Student: The target is the Sphingomonas type IV secretion system putative lipoprotein virB7: MKRSLLALPIAAMLAGCLSTPPPPPAPYRAIGTEPFWNLLIDEHHITFTQMDGQPVQQPTPRPINGIAGEIYQTPRIHVNIVHSRSCSDGMSDRVYPDTVQVDVDGRRFNGCGGL

The starting nanobody, numbered sequentially, is: EVQLVESGGGLVQPGGSLRLSCAASRFISGAKALYWVRQAPGKGLEWVSEIDGDDGDTKYPDSVKGRFTISRDNAKNTLYLQMNSLRPEDTAVYYCAALYDYRTGLSYYQRFYRGQGTLVTVSS

The two are predicted to dock like this:
């Protein structure tokens, strides 16, 4: 068998093991309930999801950091995260550290994030 | 892919009760969140219940709080909605939905799955 061998699942452990890379950091999550939506931000993508329609995904840019939070800007998604230390989804006793506003294709969505 | 099939809808008088079921084709124990949503005629989707997949916390809007109860049975791959004290304004198509997190390489994404719905009519 010819492996172009690239780095593969390391099965055999004789005198040494290939290191596994560390897992990627957990994504940042935000949600809203009116209308219902979810947002994930990881190192590679911002993904906005609603019940209806296809998700909108954009490459994660370097954020713009401010005194009160961060802004992510992409062609289709603009995210404004404010570290308000208190955001309620209005439906549970859960308190979120962040207030989040998302613009997607010219539509605005409001919610909470950081948990 | 995950497929969800709702059942238990029907005609009920005001003040009555119904229990909706949602059978899933794959394990619901892996979902990040499970939901019931509804759509009244001519309206958009309204969120009526959520159960968090990690800690089991439940959420309800004021319009149904105290009357509706979401629950799950992971062994049966089934989500439930107990609806009590039904009102005419609860008339809608009810859908169950599930949110799963996925990973591809070094990135995460989410996918919603939603069933085809079951009709609940609350009328005299």

Tutor: All structures and effects on binding described here are computed predictions, not laboratory measurements.

Student: What does the first step, A33F in CDR1, do?

Tutor: It is predicted to strengthen binding, and the variant becomes the incumbent. Ala33 has no steady partner, whereas Phe33 grazes target Arg29 and Asn38. Binder Leu99 and Gln110 also settle against Asn38, so the benefit may be partly indirect.

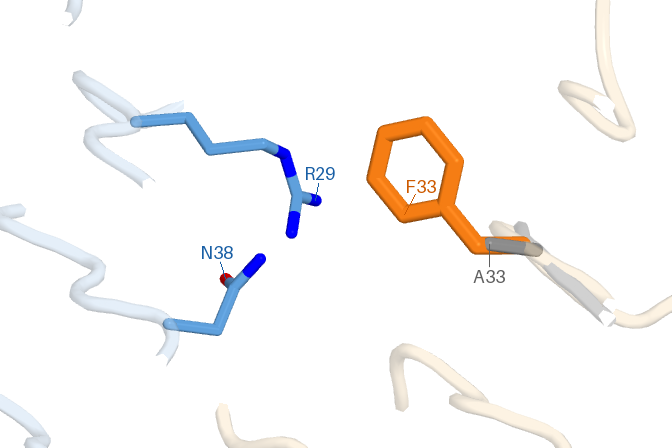
A33F beside Arg29 and Asn38, with the old side chain gray, the new one orange and target residues blue. Here and below, any dashes link polar atoms that lie close in one sampled model; the description keeps to bonds found in a majority of the models.

Student: What about L99I with Y109F, in CDR3?

Tutor: That variant is expected to be a far weaker binder. In the incumbent, Leu99 rests on target Asn38, while Tyr109 skims Leu40 and Gln57. The variant cannot be placed reliably, so contacts cannot explain the loss.

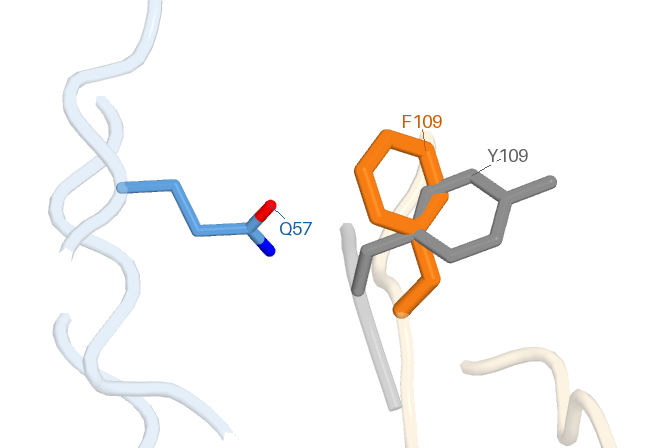
Y109F near target Gln57.

Student: And Y108K, also in CDR3?

Tutor: It is predicted to weaken binding. Tyr108 lies against target Pro24, Pro27 and Asp42. Lysine's placement is uncertain, but a flexible, charged chain probably covers prolines less well than an aromatic ring.

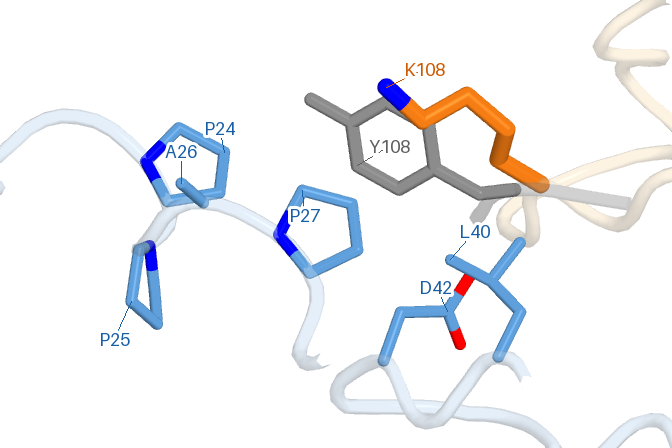
Y108K with target Pro24, Pro27 and Asp42.

Student: How does F112K fare, further along that loop?

Tutor: The design is predicted to bind much more weakly. Phe112 sits against target Thr49, Gln50 and Met51. No dependable complex emerges for lysine, though putting a charge against methionine is plausibly costly.

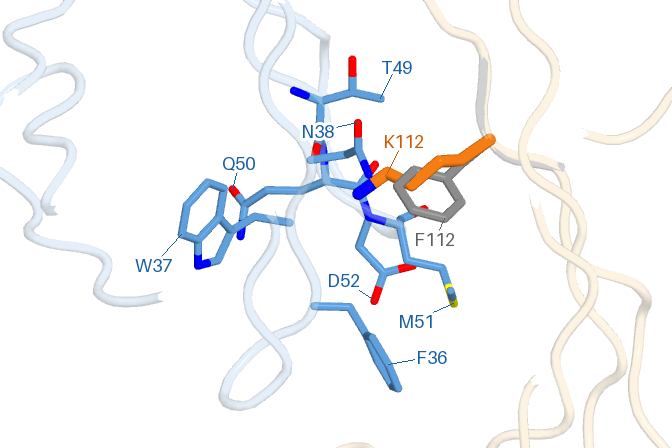
F112K, overlaid on the earlier design's pose, near target Thr49, Gln50 and Met51.

Student: What of K32R in CDR1 with Q110F in CDR3?

Tutor: Together they are predicted to weaken binding greatly. Lys32 lies by target Arg29, and Gln110 hydrogen-bonds to target Asn38. Arginine keeps the like charges and phenylalanine cannot make that bond, but without a trustworthy structure the cause stays open.

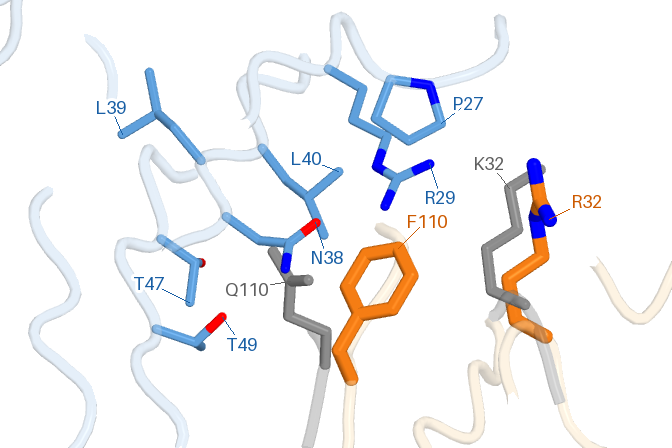
Q110F and K32R with target Arg29, Asn38, Leu40 and Thr49.

Student: Suppose CDR1 takes K32D and F33D?

Tutor: A far weaker binder is expected, with no reliable binding position. Acids near target Arg29 might seem attractive, but losing the Phe33 ring may outweigh any charge benefit.

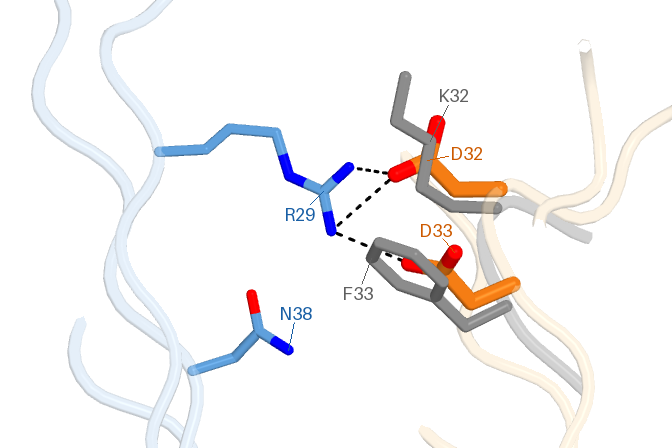
K32D and F33D near target Arg29 and Asn38.

Student: And R103D with L106G, in CDR3?

Tutor: This pair is predicted to weaken binding. Arg103 leans on target Pro24, and Leu106 brushes Pro24 and His44. The new arrangement is uncertain; shorter side chains may give up these contacts, and glycine may loosen the loop.

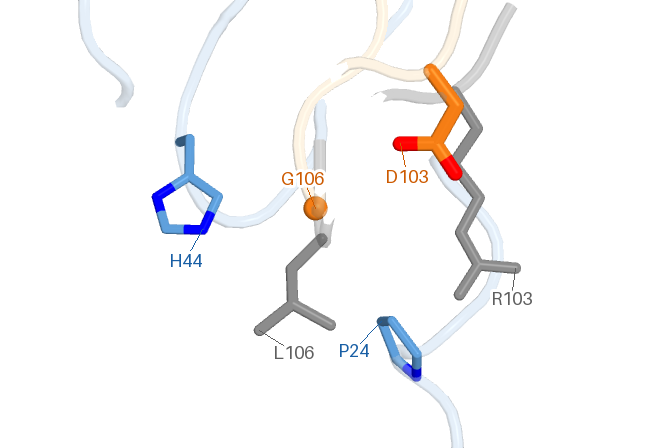
L106G and R103D beside target Pro24 and His44.

Student: What happens with D57T in CDR2 and Y109R in CDR3?

Tutor: The variant is predicted to bind more tightly, and both edits join A33F in the incumbent. Position 57 trades a salt bridge with target Arg94 for a hydrogen bond and packing. Arg109, like the tyrosine, only grazes target Gln57. Threonine may fit Arg94 better, but neither edit is tried alone.

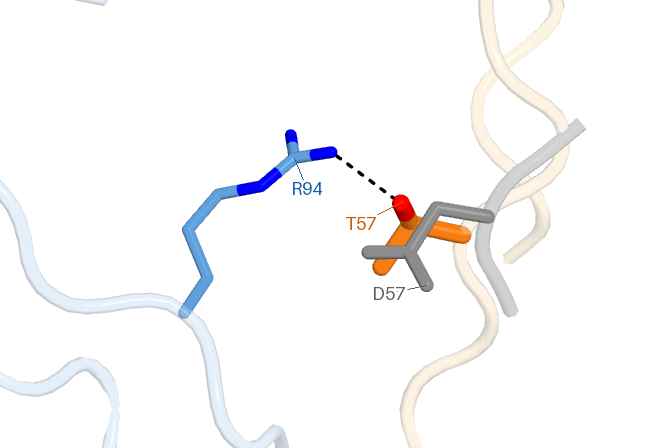
D57T beside target Arg94.

Student: What about E50M in CDR2 with L106G?

Tutor: That is expected to be a weaker binder. Glu50 has no steady partner, Met50 just reaches target Ile31, and position 106 stays marginally in touch with target His44. These contacts do not explain the decline.

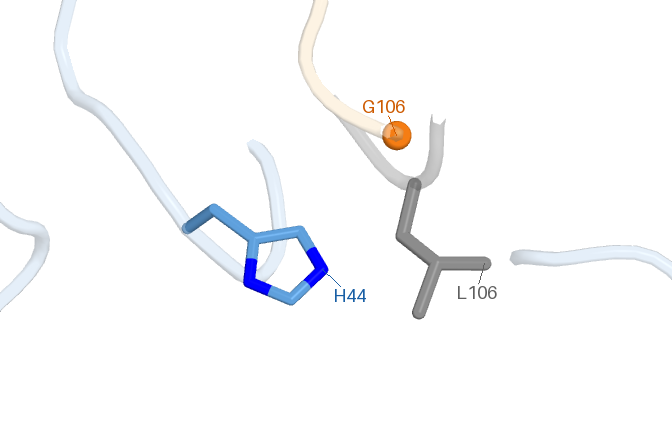
L106G near target His44.

Student: And E50M with K59W, both in CDR2?

Tutor: They are predicted to strengthen binding, and both are kept. Met50 now meets target Phe36. Lys59 has a salt bridge to target Asp89 but sits near positive Arg94. Trp59 hydrogen-bonds to Asp89 and spreads across target Ile31, Met91, Ser92 and Arg94, plausibly replacing repulsion with packing. In hindsight, L106G may be the previous step's liability.

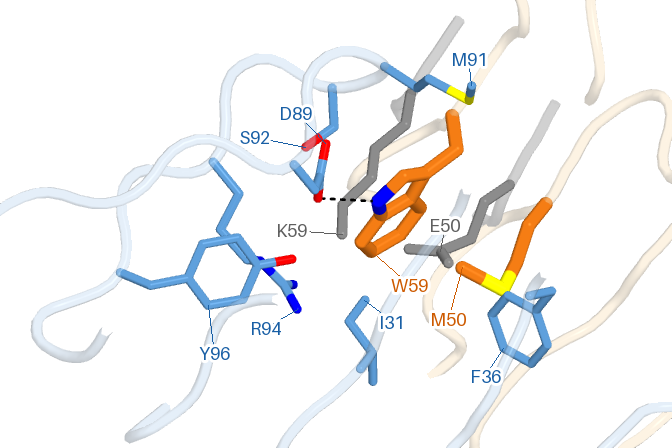
K59W and E50M with target Ile31, Phe36, Asp89, Met91 and Arg94.

Student: How do L99F and S107N do in CDR3?

Tutor: The design is predicted to bind more weakly. Phe99 keeps target Asn38 and adds Thr49, but binder Gln110 loses its hydrogen bonds to both. Asn107 rests on target His44, giving up serine's bonds to Asp42 and His45. Extra packing apparently fails to repay the lost bonds.

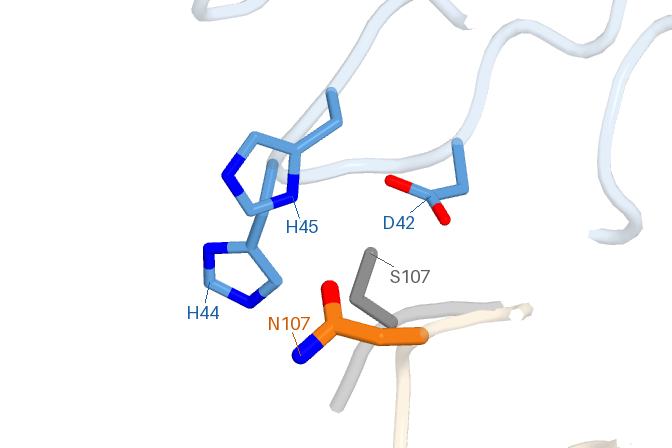
S107N with target Asp42, His44 and His45.

Student: What about D101E and F112L, in the same loop?

Tutor: This is expected to be a stronger binder, and it becomes the incumbent. Glu101 keeps the salt bridge to target Arg29, and its longer chain also reaches Leu40. Leu112 retains phenylalanine's contact with target Met51. Alongside F112K, this suggests that position 112 needs nonpolar character more than a ring.

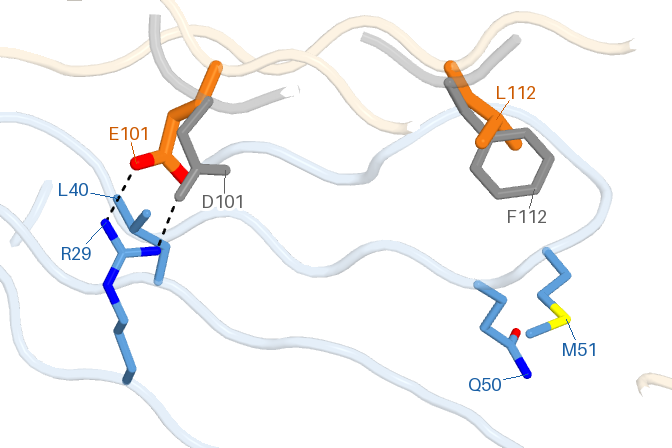
D101E and F112L with target Arg29, Leu40 and Met51.

Student: And T57S with W59K, in CDR2?

Tutor: They are predicted to weaken binding sharply. Ser57 scarcely reaches target Arg94, where threonine makes firm contact. Lys59 loses tryptophan's broad contacts and returns a positive charge beside Arg94. The backbone hydrogen bond between binder Tyr60 and target Met91 also disappears.

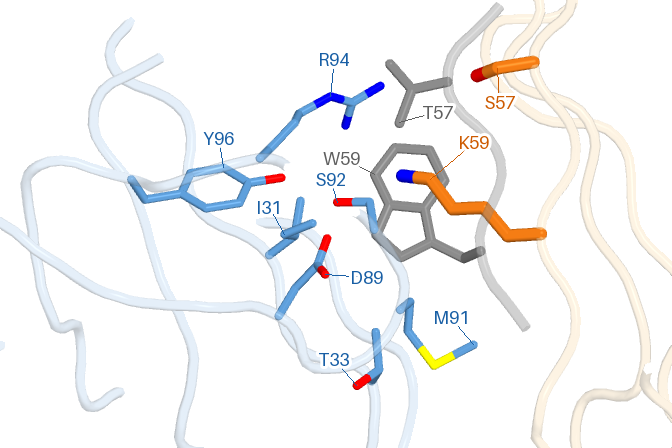
W59K and T57S with target Asp89, Met91, Ser92 and Arg94.

Student: What do K32Q and F33R do in CDR1?

Tutor: The variant is predicted to bind more weakly. Gln32 removes a like charge near target Arg29 but loses most of that contact. Arg33 hydrogen-bonds to target Asn38, yet abandons Ile31 and approaches positive Arg94, which may cost more than the bond gains.

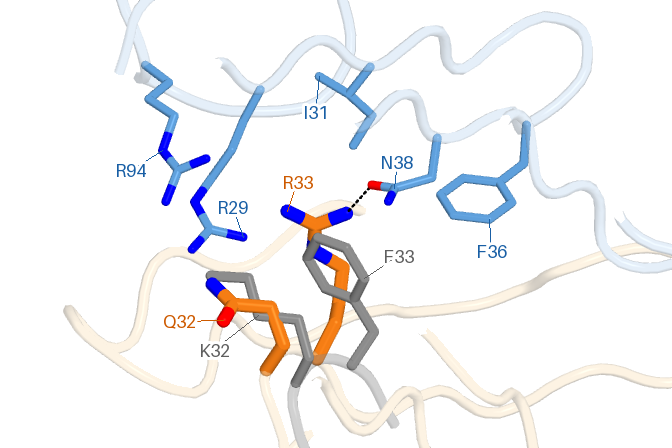
F33R and K32Q with target Arg29, Ile31, Asn38 and Arg94.

Student: How about Y35L in CDR1 with D52L in CDR2?

Tutor: A weaker binder is expected. Leu35 keeps target Phe36 but loses Met51. Binder Leu52 touches target Leu115 in place of aspartate's salt bridge to Arg94. Either loss could be responsible.

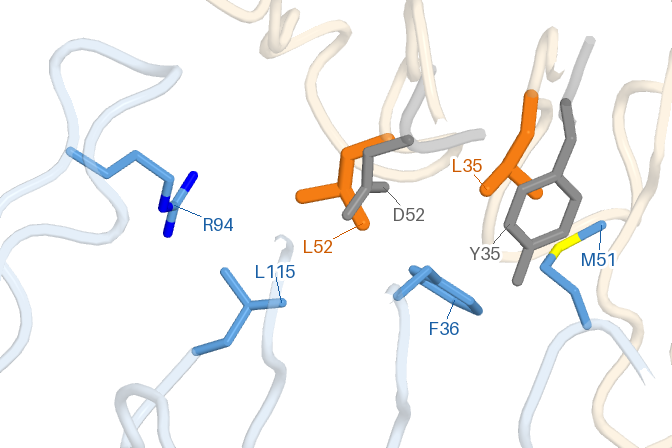
Y35L and D52L with target Phe36, Met51, Arg94 and Leu115.

Student: And G30D with Y35F, in CDR1?

Tutor: These are predicted to strengthen binding, so both are kept. Position 30 has no steady target contact either way, and Phe35 meets target Phe36 and Met51 as tyrosine does. Binder Arg114 gains a salt bridge to target Asp52, while binder Trp47 and Trp59 lose some packing. A less polar ring may suit this patch, but the contacts give no clear explanation.

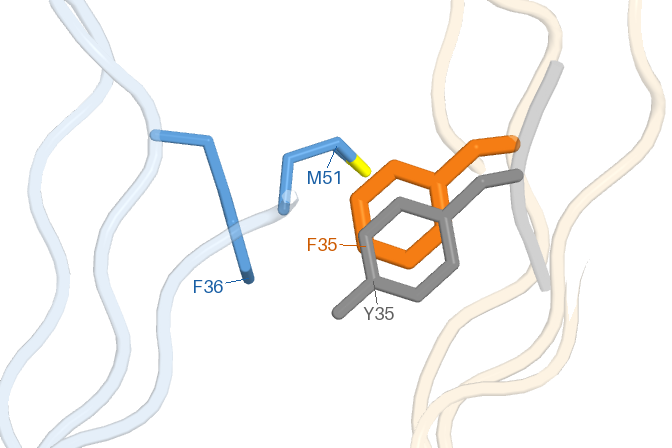
Y35F beside target Phe36 and Met51.

Student: Which design is best overall?

Tutor: The incumbent, carrying G30D, A33F, Y35F, E50M, D57T, K59W, D101E, Y109R and F112L. Its interface is modelled with confidence, and it is predicted to bind far more tightly than the start: EVQLVESGGGLVQPGGSLRLSCAASRFISDAKFLFWVRQAPGKGLEWVSMIDGDDGTTWYPDSVKGRFTISRDNAKNTLYLQMNSLRPEDTAVYYCAALYEYRTGLSYRQRLYRGQGTLVTVSS

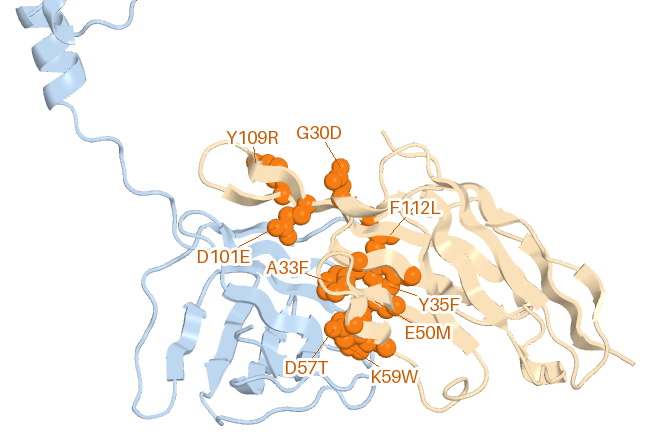
The final complex, with the target pale blue, the binder pale orange and side chains that differ from the start as orange spheres.

Student: So what does this target want from a binder?

Tutor: The predictions favor nonpolar side chains at binder positions 33, 35, 50 and 112, covering target Ile31, Phe36 and Met51. Around target Arg94 they favor the binder's acidic Asp52 and Asp55, hydrogen-bonding Thr57 and broad Trp59, which joins framework Trp47 against target Met91.

In CDR3, they favor an acid at 101 facing target Arg29, an aromatic ring at 108 against target Pro27, and polar partners: Ser107 for target Asp42 and His45, and Gln110 for target Asn38 and Thr49.

They disfavor lysine at 108 or 112. Less certainly, since these edits come in pairs, they also disfavor charge at 33, lysine at 59, glycine at 106, and losing the polar contacts of binder positions 52, 107 and 110.